# Designing a minibinder for an XRE family transcriptional regulator

The target, from Terrisporobacter: MENLETVKLMSLLNNIDDESNLDDFISNTLDNSKNIRLCEYFEEVFREKNLSKSTVIKNADLDRTYGYEILRGDKKPSRDKILQLCIGGDFTLAETNKALKIGNCGELYPKIMRDSVIIFGINKNLNILRINELLSSYNVALLGYE

The starting binder: NMSKKEKRRHLKLYDKLAKQLEKDGDAKRARKILEKYKALAAQDPELEKENAKKIKKHEKALKELEAAQ

Structure prediction before any mutation:
Amino acid sequence: MENLETVKLMSLLNNIDDESNLDDFISNTLDNSKNIRLCEYFEEVFREKNLSKSTVIKNADLDRTYGYEILRGDKKPSRDKILQLCIGGDFTLAETNKALKIGNCGELYPKIMRDSVIIFGINKNLNILRINELLSSYNVALLGYE
Amino acid sequence: NMSKKEKRRHLKLYDKLAKQLEKDGDAKRARKILEKYKALAAQDPELEKENAKKIKKHEKALKELEAAQ
């Protein structure tokens, strides 16, 4: 589940034995490590898939104004809003879980029934209406119907 | 066991689903969704009233689609 960079950073941290070495890690390793913002990550993936922000927001079933605020970085989206944007942007499961991690939210976990339905829908490239149909059939909370 | 608020959320979903399936020409799935829509709305008189026009419109559109297939 962890990428190679995370594995390397964890290994470095596991070998740190005092606070001065921790300070060096924070100052020199983490400061030099560029952490992409969620809005920048969305824009990168949309560009790779040749999708406009307007198309993704529509396919995500998001309010247009709020969708643009998220994608500008003006609003911190909830977990469900991140999921809606990922579905609207045709994200893979790996891309979706990366977006969730960057957004400081829990990744999709297959032992949670609602998440397993969403994972299935993402892997089958279902749109948000079809994913919500499945969620409805399992009596779990819908995406975007608050 | 759904609350009235939760039922409204599902009714909105069924309206959108039926509309998309009708546009796609998928009469079989559209009929299945419309029957779910009707059944859920009928559980509460206020919800049935709120959705009556939409359900009637879907029924008309779906009958035309079914007749064409």

All structures and binding effects described here come from computer prediction, not from experiments.

## R9V

Problem: Binder Arg9, in the first helix, hydrogen-bonds to the backbone of target Tyr145 and touches Tyr145 and Glu146. Can valine replace it?

Solution: The swap is predicted to be tolerated. Val9 gives up the hydrogen bond and Glu146, keeps Tyr145 and adds target Leu142, so the bond seems dispensable. With no gain, the starting binder remains the best design so far.

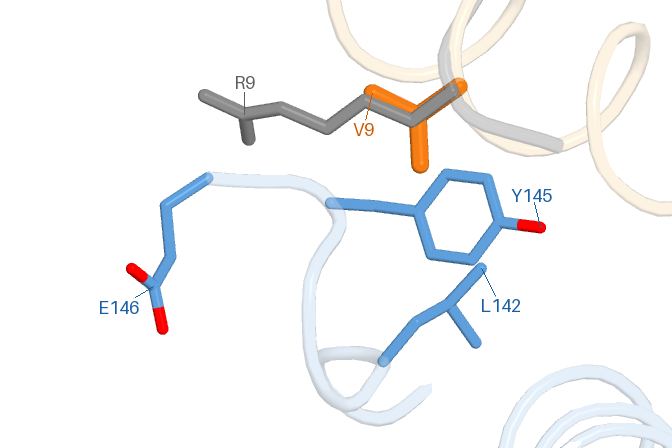
R9V beside target Leu142, Tyr145 and Glu146, with the old side chain gray, the new one orange and target residues blue. Only one of the repeated predictions is pictured each time, with dashes for its possible hydrogen bonds; a bond that most other predictions lack is treated as absent in the text.

## R9P

Problem: What does proline do at the same position?

Solution: R9P is predicted to be advantageous and is carried forward. Pro9 touches only target Tyr145, and binder Leu13 loses its contact with that tyrosine. These losses do not explain the gain, which may come from proline's rigid ring shaping the local backbone.

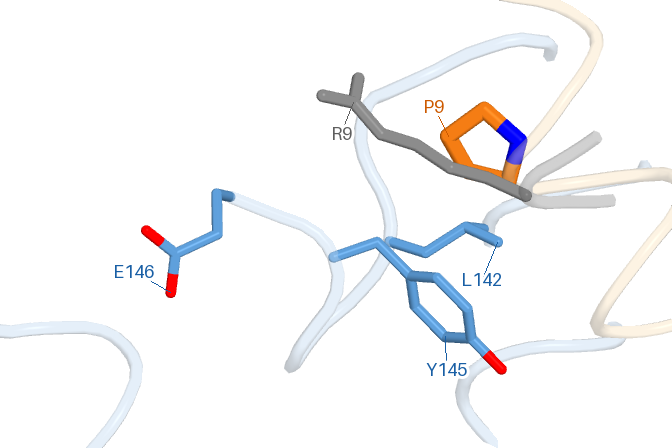
R9P with target Leu142, Tyr145 and Glu146.

## P9E

Problem: How does a negatively charged glutamate compare with binder Pro9?

Solution: This mutant is predicted to be damaging, so proline stays. Glu9 still meets target Tyr145, leaving the cause unclear. Losing the ring or bringing an acid near target Glu146 could contribute.

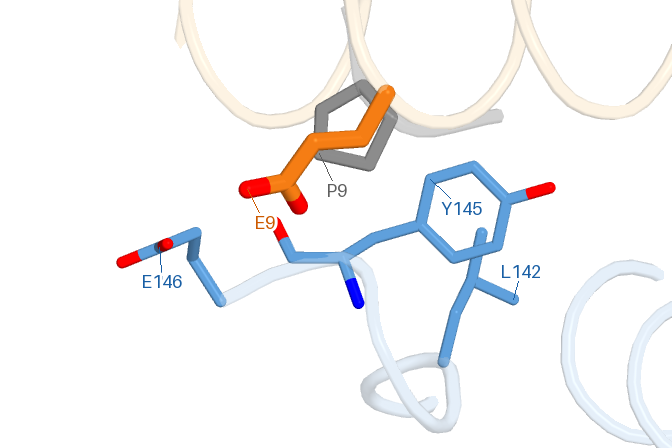
P9E near target Leu142, Tyr145 and Glu146.

## L17K

Problem: Binder Leu17, further along the first helix, lies against target Leu129 and Glu133. What happens with lysine?

Solution: The swap is predicted to be severely damaging and is dropped. Lys17 keeps both contacts and forms a salt bridge with Glu133, while binder His10 gains a hydrogen bond to the backbone of target Val140. However, Arg29 in the binder's second helix loses its own bridge to Glu133. The lysine probably just displaces an existing partner while putting a charge beside nonpolar Leu129.

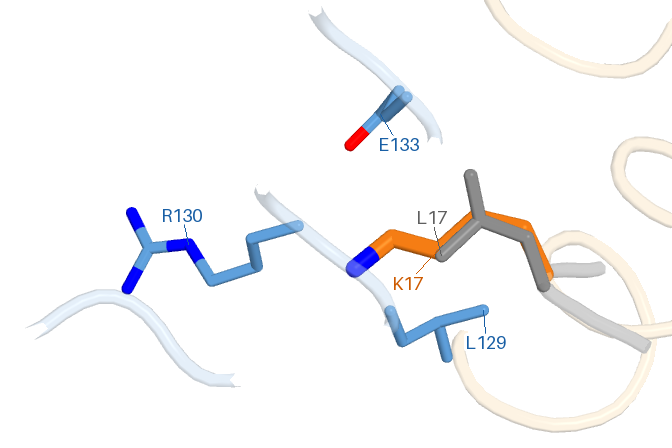
L17K with target Leu129, Arg130 and Glu133.

## L13S

Problem: Binder Leu13, in the first helix, rests on target Asn132 and Leu142. Will a small, polar serine serve?

Solution: L13S is predicted to be very damaging. The model finds no reliable binding arrangement, suggesting that the interface depends on leucine's nonpolar bulk.

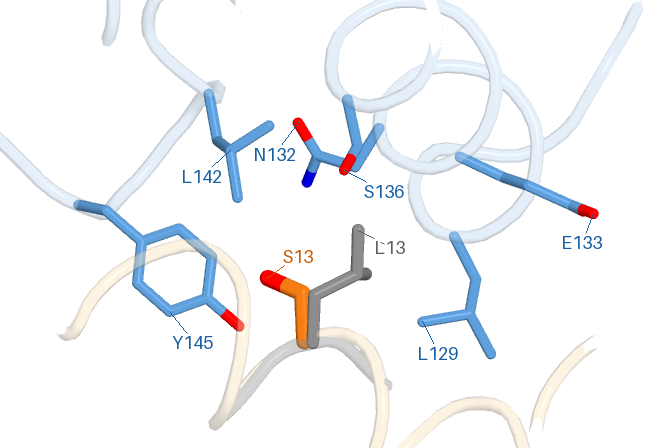
L13S laid onto the earlier design's pose, by target residues including Asn132 and Leu142.

## L13M

Problem: What if binder Leu13 becomes the longer, more flexible methionine?

Solution: Methionine is predicted to be tolerated. It keeps target Asn132 and Leu142 and also reaches Glu133 and Tyr145, while binder Lys36 gains a salt bridge to Glu133. It seems to fill the site adequately, but the added contacts bring no clear benefit, and Leu13 stays.

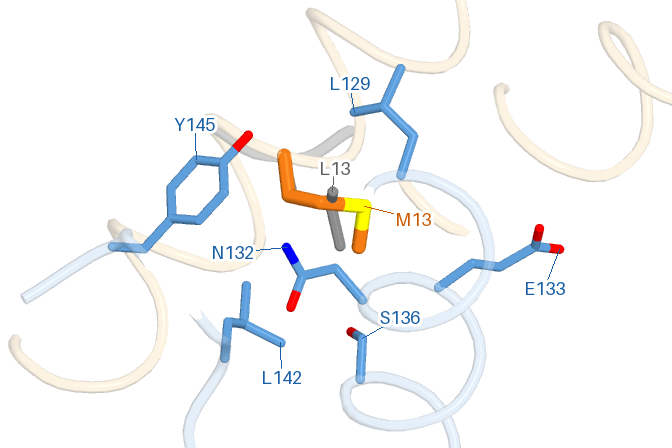
L13M among target residues including Asn132, Glu133, Leu142 and Tyr145.

## L13A

Problem: Is alanine's methyl group enough in place of binder Leu13?

Solution: The mutant is predicted to be highly damaging. Ala13 touches only target Leu142, and the binder shifts. Binder His10 loses its hydrogen bond to target Ser136, and binder Lys12 leaves target Tyr145. New contacts form with target Ala141, Leu142 and Asn132, but apparently cannot compensate for the missing bulk.

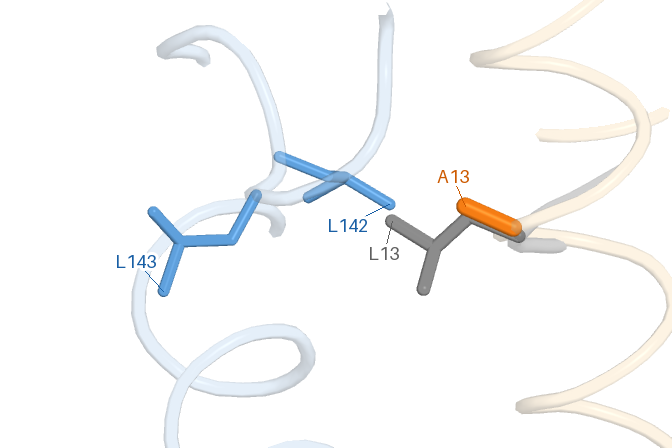
L13A with target Leu142 and Leu143, the old binder laid onto the new pose.

## L13I

Problem: Can binder Leu13 be exchanged for its isomer, isoleucine?

Solution: This swap is predicted to be strongly damaging. Ile13 retains target Asn132 and Leu142 and adds Gly144, but the binder moves, parting its His10 from target Ser136 and its Lys12 from target Tyr145. Binder Lys36 hydrogen-bonds to the Ser136 backbone instead. Isoleucine branches at the beta carbon, next to the backbone, which may fit this site poorly.

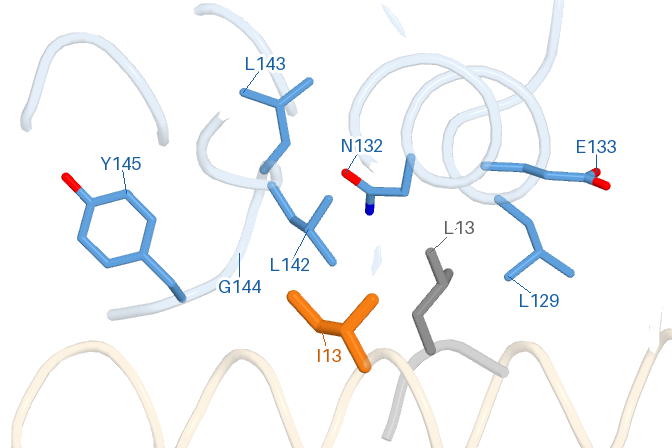
L13I near target residues including Asn132, Leu142 and Gly144.

## L13V

Problem: How does the shorter valine fare in place of binder Leu13?

Solution: Valine is predicted to be very damaging. It touches the same target residues, Asn132 and Leu142, and the only contact lost is between binder Gln20 and target Leu129. That hardly explains so large a drop, though valine shares isoleucine's branching and offers less bulk.

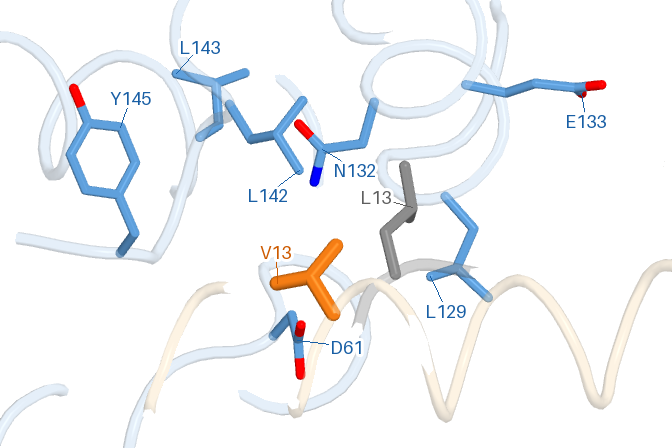
L13V with target residues including Leu129, Asn132 and Leu142.

## L13H

Problem: Does histidine's ring suit the site of binder Leu13?

Solution: L13H is predicted to be severely damaging. The binder can no longer be placed with any certainty. Histidine has bulk, but its polar nitrogens may be costly to bury against target Leu142.

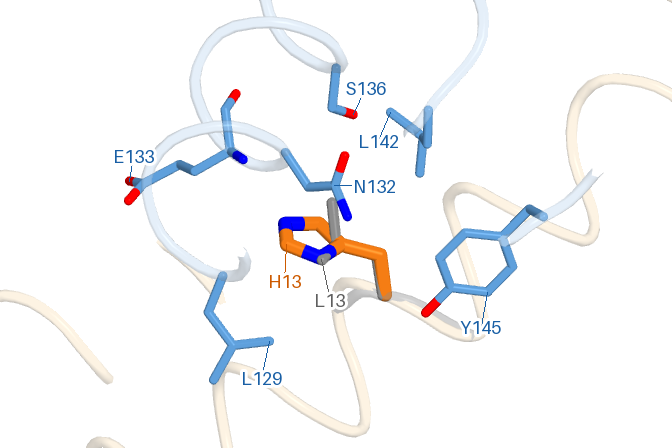
L13H and target residues including Asn132 and Leu142.

## L17A

Problem: What follows from trimming binder Leu17 to alanine?

Solution: The trim is predicted to be tolerated. Ala17 keeps target Leu129 and releases Glu133, while binder Leu13 regains target Tyr145. A large side chain seems unnecessary here. The best design so far is still the one carrying R9P alone.

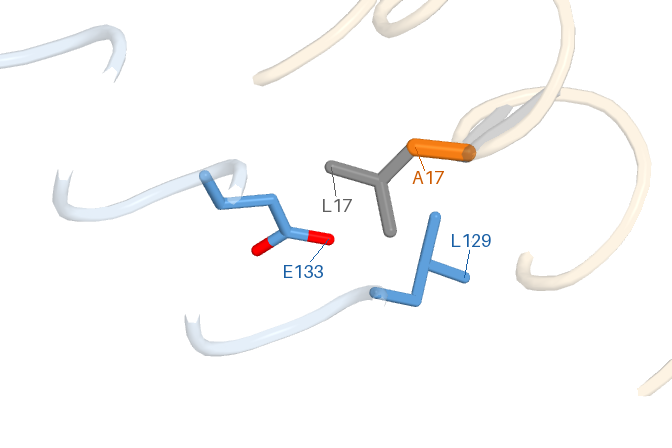
L17A beside target Leu129 and Glu133.

## L13D

Problem: Can aspartate, branched like leucine but charged, replace binder Leu13?

Solution: Aspartate is predicted to be highly damaging, and no dependable complex emerges. Burying an acid between target Leu142 and the acidic Glu133 is probably unfavorable.

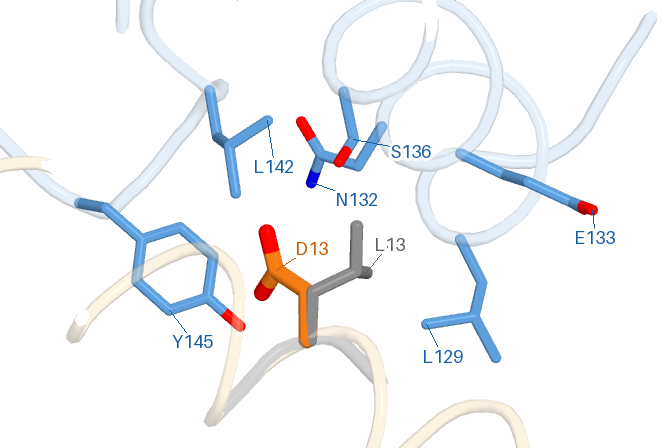
L13D laid onto the earlier design's pose, near target residues including Glu133 and Leu142.

## L13F

Problem: What does phenylalanine do in place of binder Leu13?

Solution: The swap is predicted to be advantageous and joins Pro9 in the best design so far. Phe13 keeps target Asn132 and Leu142 and extends to Leu129, Glu133 and Tyr145. Binder Pro9 now reaches target Glu146, and binder His10 hydrogen-bonds to the backbone of target Val140, although binder Gln20 leaves Leu129. The broad, nonpolar ring seems to fill the site more completely, without histidine's polarity or isoleucine's branching.

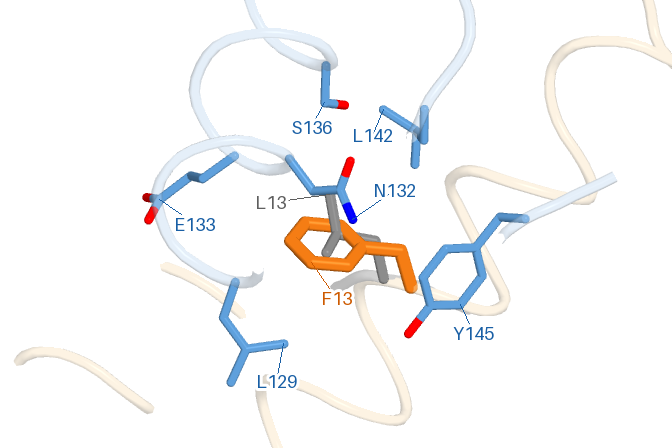
L13F among target Leu129, Asn132, Glu133, Ser136, Leu142 and Tyr145.

## P9M

Problem: With Phe13 in the binder, can methionine take over from Pro9?

Solution: P9M is predicted to be strongly damaging and is discarded. Met9 holds target Tyr145 but loses Glu146, while other binder residues gain contacts with target Ser136, Leu129 and Arg130. The contacts leave the size of the drop unexplained. Since an uncharged replacement also falls short, proline's shape may be what counts.

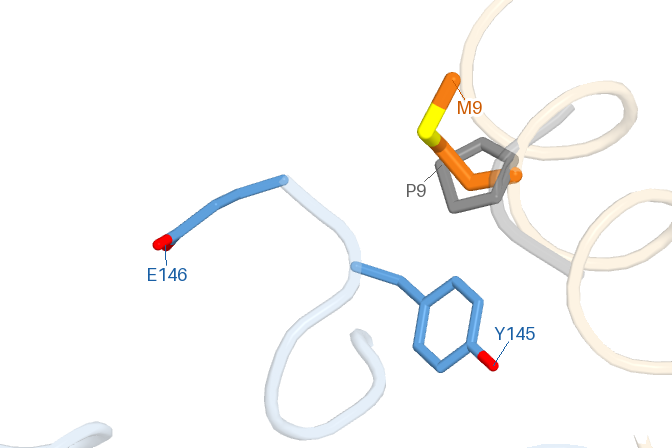
P9M next to target Tyr145 and Glu146.

## M2K

Problem: Binder Met2, in the N-terminal loop, touches target Asn139. What is the effect of lysine there?

Solution: Lysine is predicted to be damaging, so Met2 stays. Lys2 has no lasting contact with the target. Binder His10 also loses its bond to target Val140, though binder Gln20 returns to target Leu129. Methionine may help hold this edge of the interface, whereas lysine prefers water.

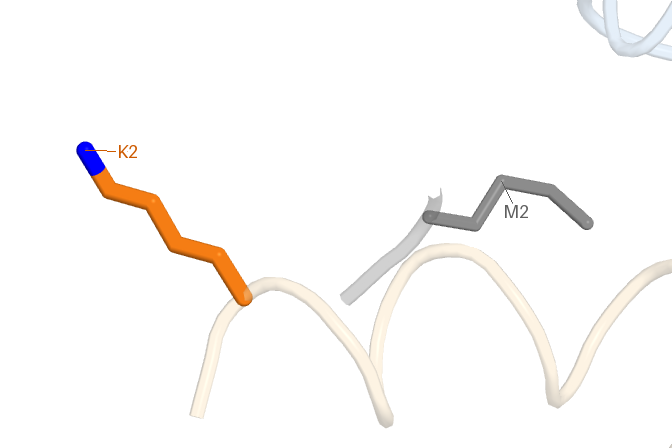
M2K, with the old binder laid onto the new pose and no target residue close enough to be drawn.

## Y14W

Problem: Binder Tyr14, in the first helix, hydrogen-bonds to target Ser136. How does tryptophan compare?

Solution: This mutant is predicted to be tolerated. Trp14 also hydrogen-bonds to Ser136, and it leans on Ser136 and target Glu133. Either ring can apparently supply the bond, and Tyr14 is retained.

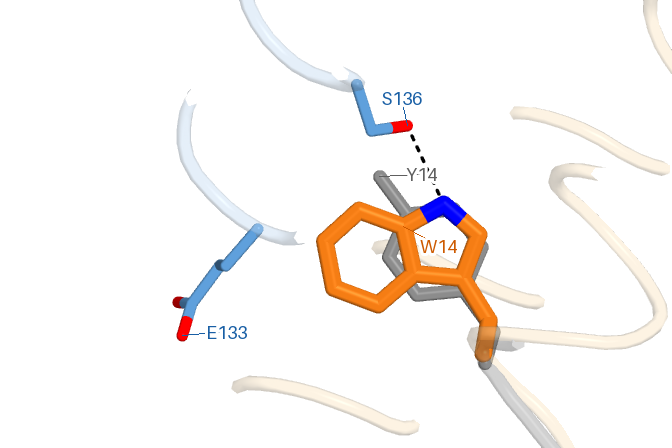
Y14W with target Glu133 and Ser136.

## L17A alongside Phe13

Problem: What does trimming binder Leu17 to alanine do now that Phe13 is present?

Solution: Here the swap is predicted to be advantageous, and it is kept. Ala17, like the leucine it replaces, touches only target Leu129. Binder Leu21 now reaches Leu129 too, and binder Tyr14 settles against target Ser136. One helical turn from bulky Phe13, a small residue may let the helix sit closer. That could explain why the same swap makes no clear difference beside Leu13.

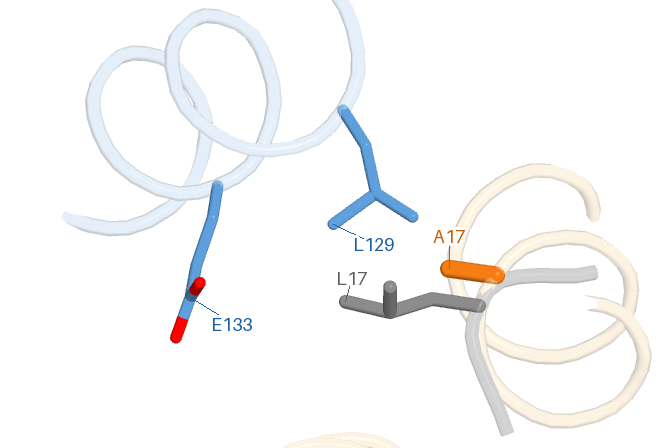
L17A near target Leu129 and Glu133.

## The resulting design

The best design overall carries R9P, L13F and L17A. It is predicted to bind far better than the starting binder, with a confidently modelled interface.

Its sequence: NMSKKEKRPHLKFYDKAAKQLEKDGDAKRARKILEKYKALAAQDPELEKENAKKIKKHEKALKELEAAQ

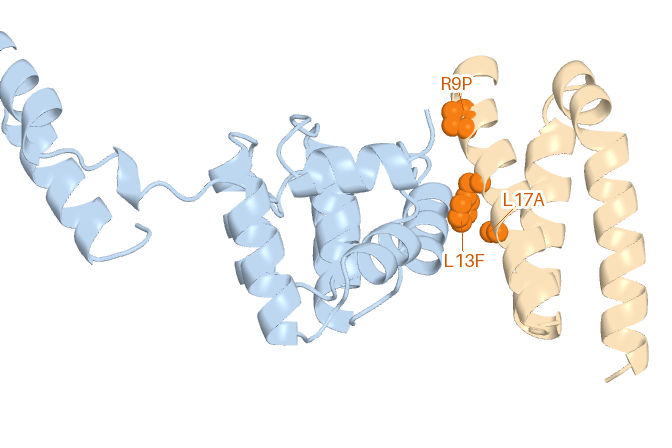
The whole final complex, with the target pale blue, the binder pale orange and side chains that differ from the start as orange spheres.

## What this target wants from a binder

The predictions favor a large, nonpolar side chain at binder position 13, covering target Leu129, Asn132, Glu133, Leu142 and Tyr145. Phenylalanine does best, followed by leucine and methionine. Small, beta-branched, polar and acidic residues all fare much worse.

Around this anchor, they favor proline at binder position 9, against target Tyr145 and Glu146, and alanine at 17, against target Leu129. Tyrosine or tryptophan at 14 can hydrogen-bond to target Ser136, and methionine at 2 meets target Asn139. They disfavor glutamate or methionine in place of Pro9, and lysine at 2 or 17.

Other binder residues support the modelled interface but are untested by swaps. His10 hydrogen-bonds to target Ser136 and Val140, Lys16 pairs with target Asp61, and Arg29 and Lys36 pair with target Glu133.